Designing a minibinder against a Nitrospirota nucleotidyl transferase domain protein

The target was a polymerase nucleotidyl transferase domain-containing protein from Nitrospirota.

Target sequence: MEVKKTIDIQKLIKICRRHKINFLAIFGSYARGDYSEKSDLDLLIRFSEEVDDEITLLDFVGIEQELSEELQVKVDLLTEDSISPYIKKYIMDDLKVIYNEG

Starting binder sequence: GMSEEDIERWFRNMRLLKEAAKELRASGDADPSSEQYILLEEALQQFKKNGHDILAIDKYVAKALN

A model of the two together, with the target as the first chain:
């Protein structure tokens, strides 16, 4: 009997909270449930105001890489407050919120 | 809005920019004058030149390059 690999949601949450992420949602194929072994895990996030002004591009991609390594899946990370309205509309159709503290 | 092809292109270009940033980070070279940083800035300028709205991309990407 083989069990289909799933995302370790508790590990995802733990890493995101460590980086002061106060909003976390999944979108795309993982949110719809039609992902394959090659699918990226698409995440939409918001950093707390405490750290938001200090996050650099290098910090951001470092978090993306940490998530990918720890979850054993390619993570594609986007932030909520800087995507265009057109991209946001596309994402919101499939959005599955994991937590929102803001 | 954007067509499905425009949306797919946007995601692809964002992934390419993030990959360039990962290479800079992996080099261990935080100097803004480094070759890897210059290559990242050139990648962002190509993104702008292709007509993508820089204000519509992730703000941390925009802050890293001005």
């Amino acid at each position: 009997m083989e069990v289909k690999k799933t995302i370790d949601i508790q590990k995802l949450i733990k890493i995101c909270r460590r980086h002061k992420i106060n909003f976390l949602a999944i979108f795309g194929s993982y949110a719809r449930g039609d992902y394959s072994e090659k699918s990226d895990l698409d995440l939409l996030i918001r950093f707390s105001e405490e750290v938001d002004d200090e996050i650099t591009l290098l910090d951001f991609v470092g978090i993306e890489q940490e998530l990918s390594e720890e979850l054993q899946v390619k993570v594609d990370l986007l932030t909520e407050d800087s995507i265009s309205p057109y991209i946001k509309k596309y994402i919101m159709d499939d959005l599955k919120v994991i937590y929102n503290e803001g | 809005g954007m067509s499905e092809e425009d949306i797919e292109r946007w995601f692809r270009n964002m992934r390419l920019l993030k990959e360039a940033a990962k290479e800079l980070r992996a080099s261990g070279d935080a100097d803004p004058s480094s070759e890897q940083y210059i290559l990242l800035e050139e990648a962002l300028q190509q993104f702008k030149k292709n007509g993508h709205d820089i204000l519509a991309i992730d703000k941390y990407v925009a802050k890293a390059l001005n």

All structures and effects on binding described here were computed, not measured.

The first candidate changed the binder's N-terminal Gly1 to His, and the predicted effect was neutral. Glycine had only grazed the target's Tyr86, whereas histidine packed against it. A contact at a potentially mobile chain end may be worth little, and the starting design remained the running best.

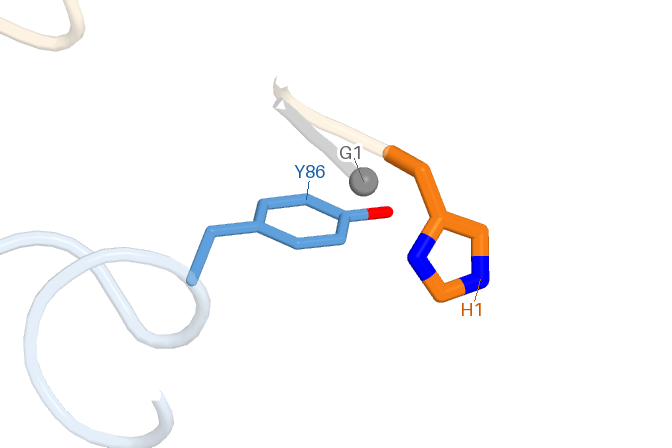
Gly1 to His beside the target's Tyr86, with the old residue in gray, the new side chain in orange and the target in blue. Here and below, any dashes link polar atoms that lie close in one sampled model; the text goes by what most predictions agree on, which may be fewer bonds.

Changing Glu41 to Gln, in the binder's second helix, left the ranking about the same. Neither the acid nor the amide made a lasting contact with the target, and glutamate was retained.

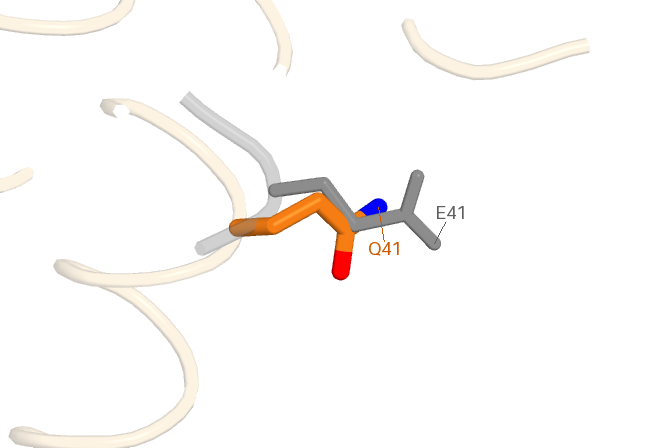
Glu41 to Gln, with no target residue near enough to draw.

The substitution of Met14 to Phe, in the first helix, was predicted to improve binding. Methionine had made no consistent contact, but the phenyl ring rested on the target's Leu78, and the binder's Leu17 now met the target's Leu57. A broad, rigid ring probably covered this hydrophobic surface better than a flexible chain. This candidate became the running best.

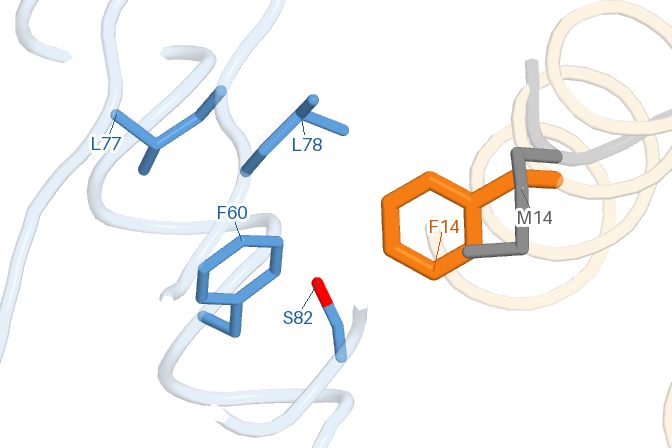
Met14 to Phe among the target's Phe60, Leu77, Leu78 and Ser82.

A candidate carrying Asp58 to Glu, in the third helix, ranked level with the running best. Neither acid engaged the target. The binder's Ala64 gained a contact with the target's Leu58, to no evident benefit, and the substitution was not kept.

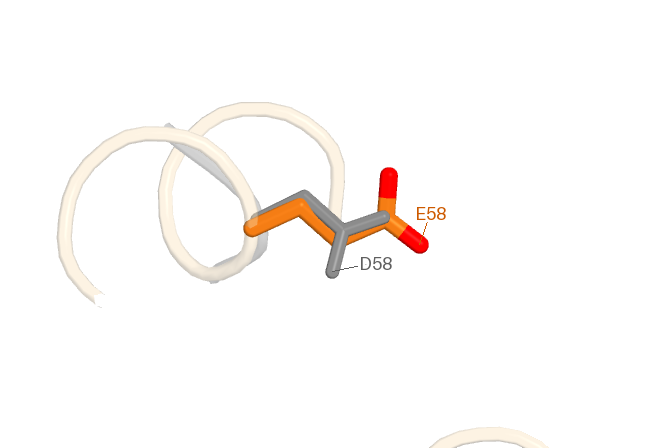
Asp58 to Glu, with no target residue within drawing range.

Also in the third helix, Tyr60 to Phe had a neutral predicted effect. Tyrosine had hydrogen-bonded to the target's Asp52, packed against Ile55, Thr56, Leu57 and Thr79, and formed a backbone hydrogen bond with Leu57. Phenylalanine lost the hydrogen bonds and lay against the target's Leu57, Phe60, Thr79 and Ser82. The gains and losses may have balanced, and tyrosine stayed.

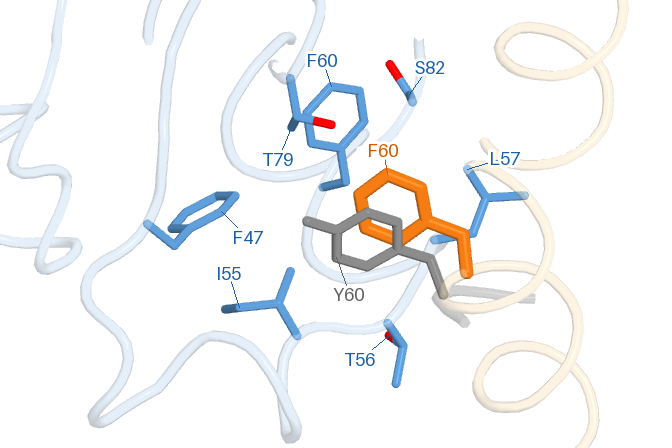
The binder's Tyr60 to Phe, with target residues including Ile55, Thr56, Leu57, Phe60, Thr79 and Ser82.

The ranking hardly moved when the binder's Ile57, in the same helix, was changed to Leu. Isoleucine had only brushed the target's Asp81 and Ser82, and leucine held no contact, so little seemed to be at stake. The running best was unchanged.

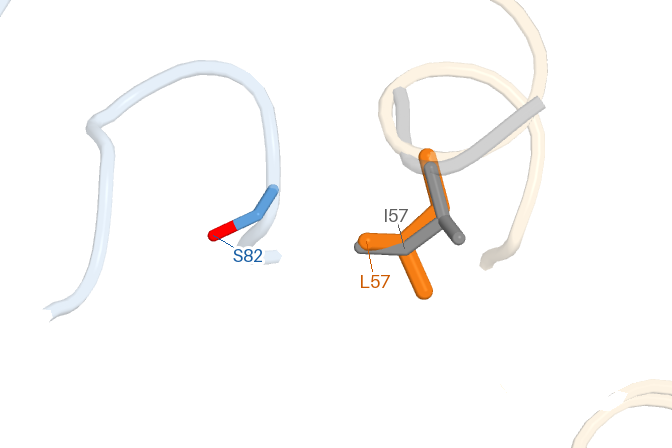
The binder's Ile57 to Leu near the target's Ser82.

With Gly51 to Pro, in the loop between the second and third helices, the design ranked higher. Proline packed against the target's Ser84, where glycine had made no steady contact, and the binder shifted on the target. Its Tyr37 reached the target's Leu58, its Leu44 reached Leu57, and its Lys48 formed a salt bridge with Asp81. Meanwhile, its Lys59 lost salt bridges to the target's Asp52 and Asp81, and its Tyr60 left Ile55. Proline restricts the backbone, so the gain may have come from repositioning the helices as much as from the local contact. The substitution was carried forward.

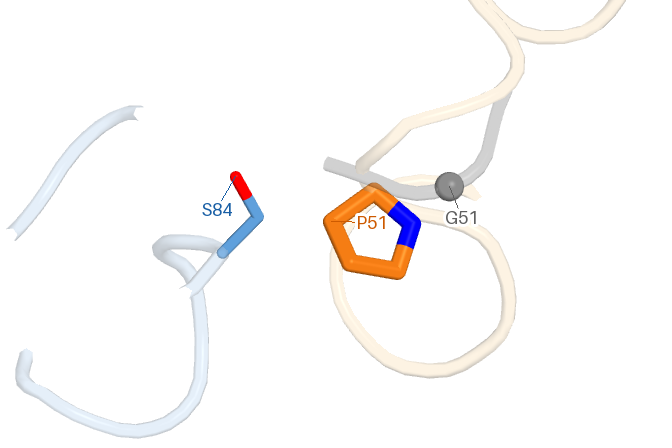
Gly51 to Pro beside the target's Ser84, with the old binder superimposed on the new pose.

In the second helix, the binder's Phe47 to Asp was predicted to destabilize the complex. Phenylalanine had only skimmed the target's Ser82, while aspartate contacted Ile83 and Ser84 and hydrogen-bonded to the Ser84 backbone. Elsewhere, the target's Ile87 gained the binder's Ile54 but lost Met2, the binder's Phe14 lost a contact with Ser82, and the Lys48 salt bridge broke. These losses, or the cost of putting a charge where a ring may have supported the fold, probably outweighed the gains. Phenylalanine was kept.

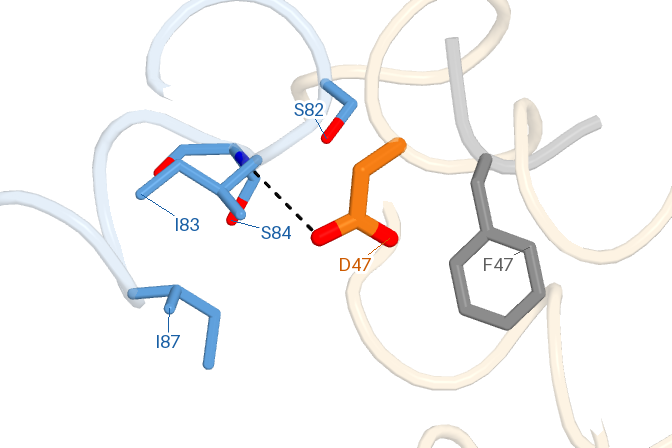
The binder's Phe47 to Asp near the target's Ser82, Ile83, Ser84 and Ile87.

For Leu44 to Trp, in the same helix, the predicted effect was positive. Leucine had touched only the target's Leu57, whereas tryptophan spanned Thr56, Leu57 and Phe60. The binder's Glu41 also reached Thr56, and Pro51 took over from Phe14 against the target's Ser82. The large indole ring plausibly buried more of this mostly nonpolar patch, and the candidate became the running best.

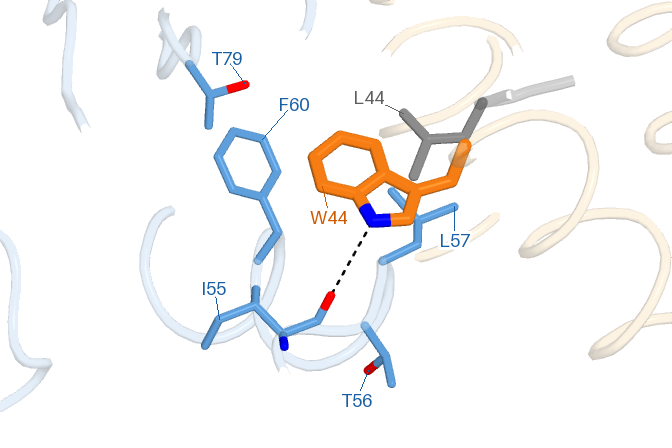
Leu44 to Trp with the target's Ile55, Thr56, Leu57, Phe60 and Thr79.

The loop substitution His52 to Glu was predicted neither to improve nor to impair binding. Histidine had barely reached the target's Ser84, and glutamate lay against both Ser84 and Tyr86. However, the binder's Trp44 lost the target's Thr56, and Pro51 lost Ser82, perhaps cancelling any benefit. Histidine remained.

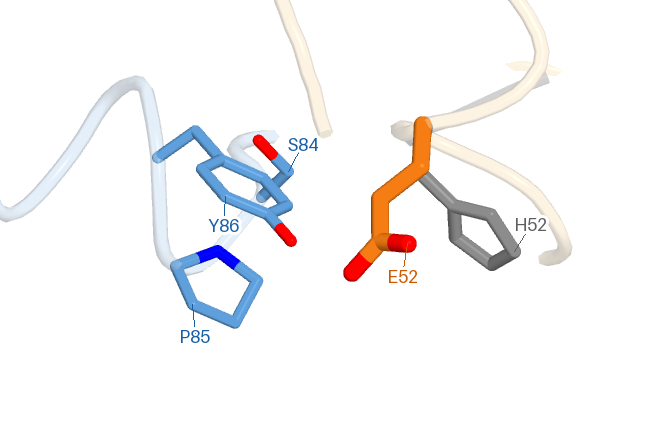
His52 to Glu beside the target's Ser84, Pro85 and Tyr86.

Changing Leu40 to Asp, in the second helix, gave a candidate that ranked lower. Both residues made only glancing contact with the target's Leu57, so the contacts did not explain the result. A charge may have been costly near that hydrophobic side chain or between the binder's own helices. The substitution was dropped.

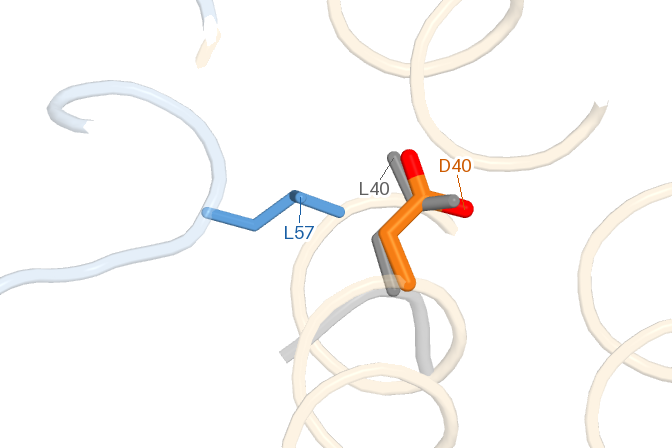
Leu40 to Asp near the target's Leu57.

Ile54 to Leu, in the third helix, made no appreciable difference to the ranking. Neither isomer had a persistent partner on the target, and the running best stood.

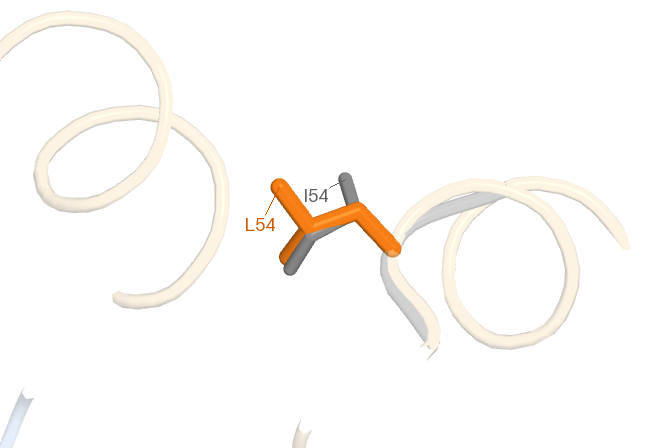
Ile54 to Leu, with no target residue close enough to show.

In the first helix, the predicted effect of Phe14 to Tyr was neutral. Both rings packed against the target's Phe60 and Leu78. Tyrosine also contacted Ser82 and hydrogen-bonded to it and to the Thr79 backbone. The binder's Arg15 gained a salt bridge with the target's Asp76, while Trp44 lost Thr56. The new hydrogen bonds may only have repaid the cost of taking a hydroxyl out of water, and phenylalanine was retained.

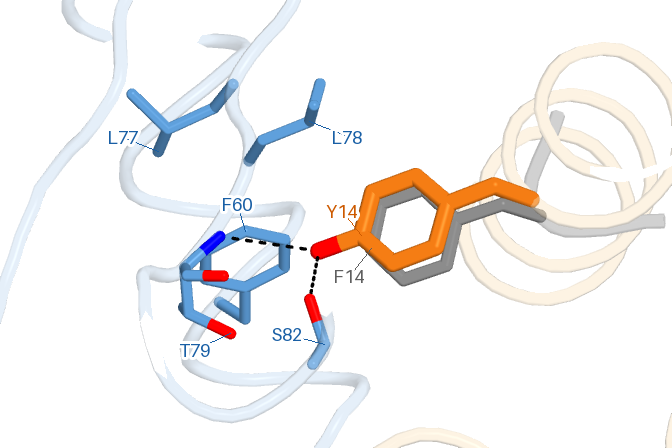
Phe14 to Tyr among the target's Phe60, Leu77, Leu78, Thr79 and Ser82.

Trp44 to Arg, in the second helix, was predicted to impair binding. Arginine still reached the target's Thr56 and Leu57 and added a hydrogen bond to the Ile55 backbone, but it did not cover Phe60. The binder's Glu41 and Pro51 also lost Thr56 and Ser82, respectively. Since leucine had missed Phe60 too, reaching that ring was a likely source of tryptophan's advantage. Tryptophan stayed.

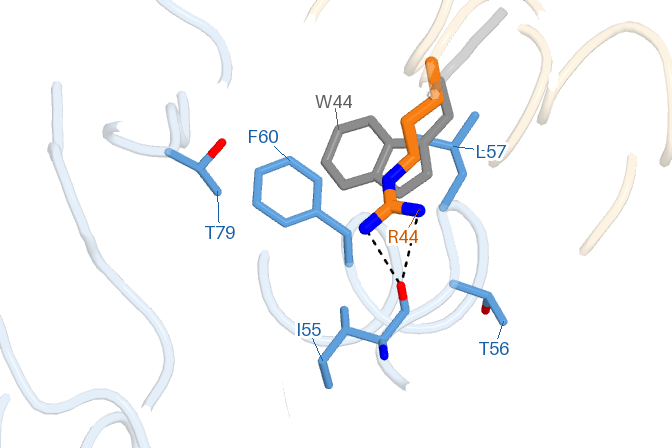
Trp44 to Arg with the target's Ile55, Thr56, Leu57, Phe60 and Thr79.

Reverting Pro51 to Gly in the loop left the design ranked about equal to the running best. Proline had rested on the target's Ser82, Ile83 and Ser84, while glycine scarcely met Ser84. In exchange, the binder's Phe14 packed against Ser82, Trp44 hydrogen-bonded to it, and Glu41 packed against the target's Leu57. Proline had helped when position 44 was leucine, so tryptophan may have made it dispensable. With no gain from reverting, proline was kept.

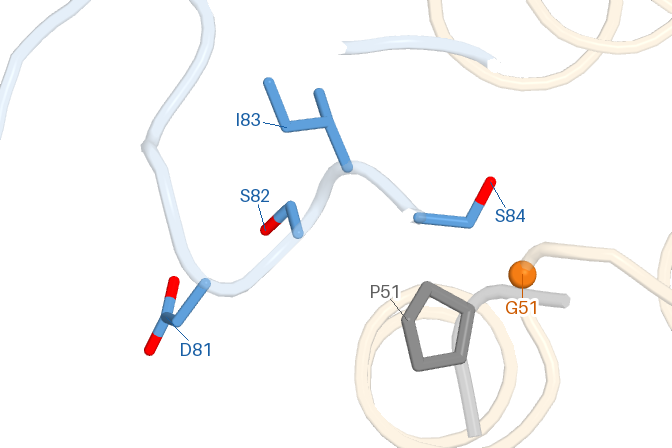
Pro51 to Gly beside the target's Asp81, Ser82, Ile83 and Ser84.

For Ala21 to Val, in the first helix, the predicted effect was strongly negative. Alanine had sat against the target's Leu57 and Val61, and valine touched Leu58 as well. Yet the binder's Leu24, Glu41 and Pro51 lost their packing with the target's Leu58, Thr56 and Ser82, respectively. The branched side chain, which also suits a helix less well, probably wedged the surfaces apart. Alanine was retained.

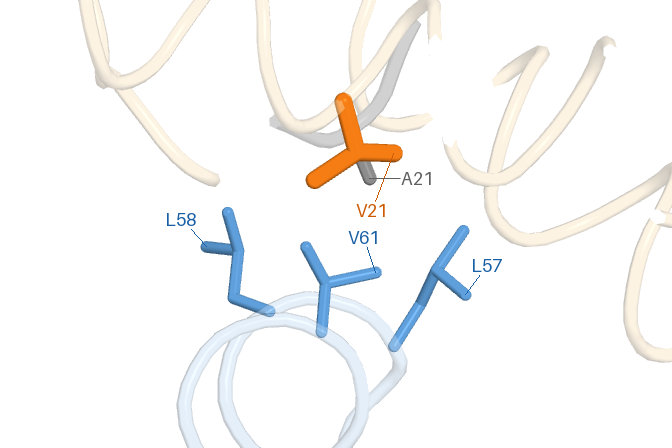
Ala21 to Val against the target's Leu57, Leu58 and Val61.

The best design overall combined Met14 to Phe, Gly51 to Pro and Leu44 to Trp. It ranked far higher than the starting design, and its interface was predicted with confidence.

Final binder sequence: GMSEEDIERWFRNFRLLKEAAKELRASGDADPSSEQYILLEEAWQQFKKNPHDILAIDKYVAKALN

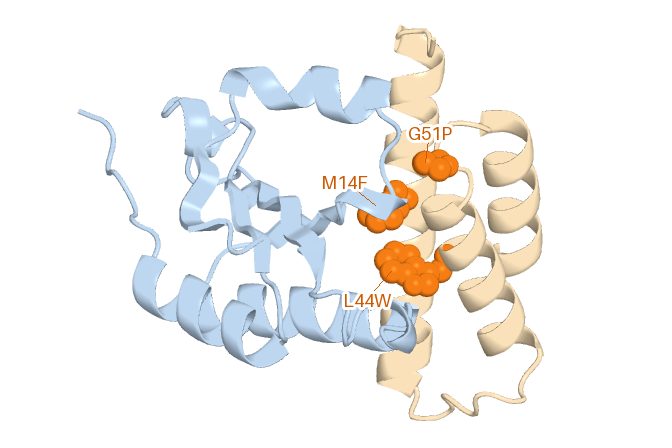
The whole final complex, with the target in pale blue, the binder in pale orange and the side chains that differ from the start as orange spheres.

The predictions favored a binder that covered the target's hydrophobic surface, from Leu57, Leu58, Phe60 and Val61 across to Leu78, Ile83 and Ile87. That meant an aromatic ring, Phe or Tyr, at binder position 14, a tryptophan at 44 that reached the target's Phe60, and a small alanine at 21. Proline at 51 helped initially but appeared optional alongside Trp44.

Other binder positions carried much of the modelled interface, although they were never varied. The nonpolar Met2, Ile7, Trp10 and Phe11 gathered around the target's Ile87, while Leu17 covered its Leu57, and Leu24 and Tyr37 its Leu58. Binder lysines paired with the target's acids: Lys18 with Glu64 and Asp76, Lys22 with Glu64, and Lys48 with Asp81.

The predictions argued most strongly against the bulkier valine at binder position 21, and also against aspartate at 40 or 47 and arginine at 44. Conservative substitutions in the third helix offered no predicted gain, and a new hydrogen bond did not make up for replacing an aromatic side chain with a charged one.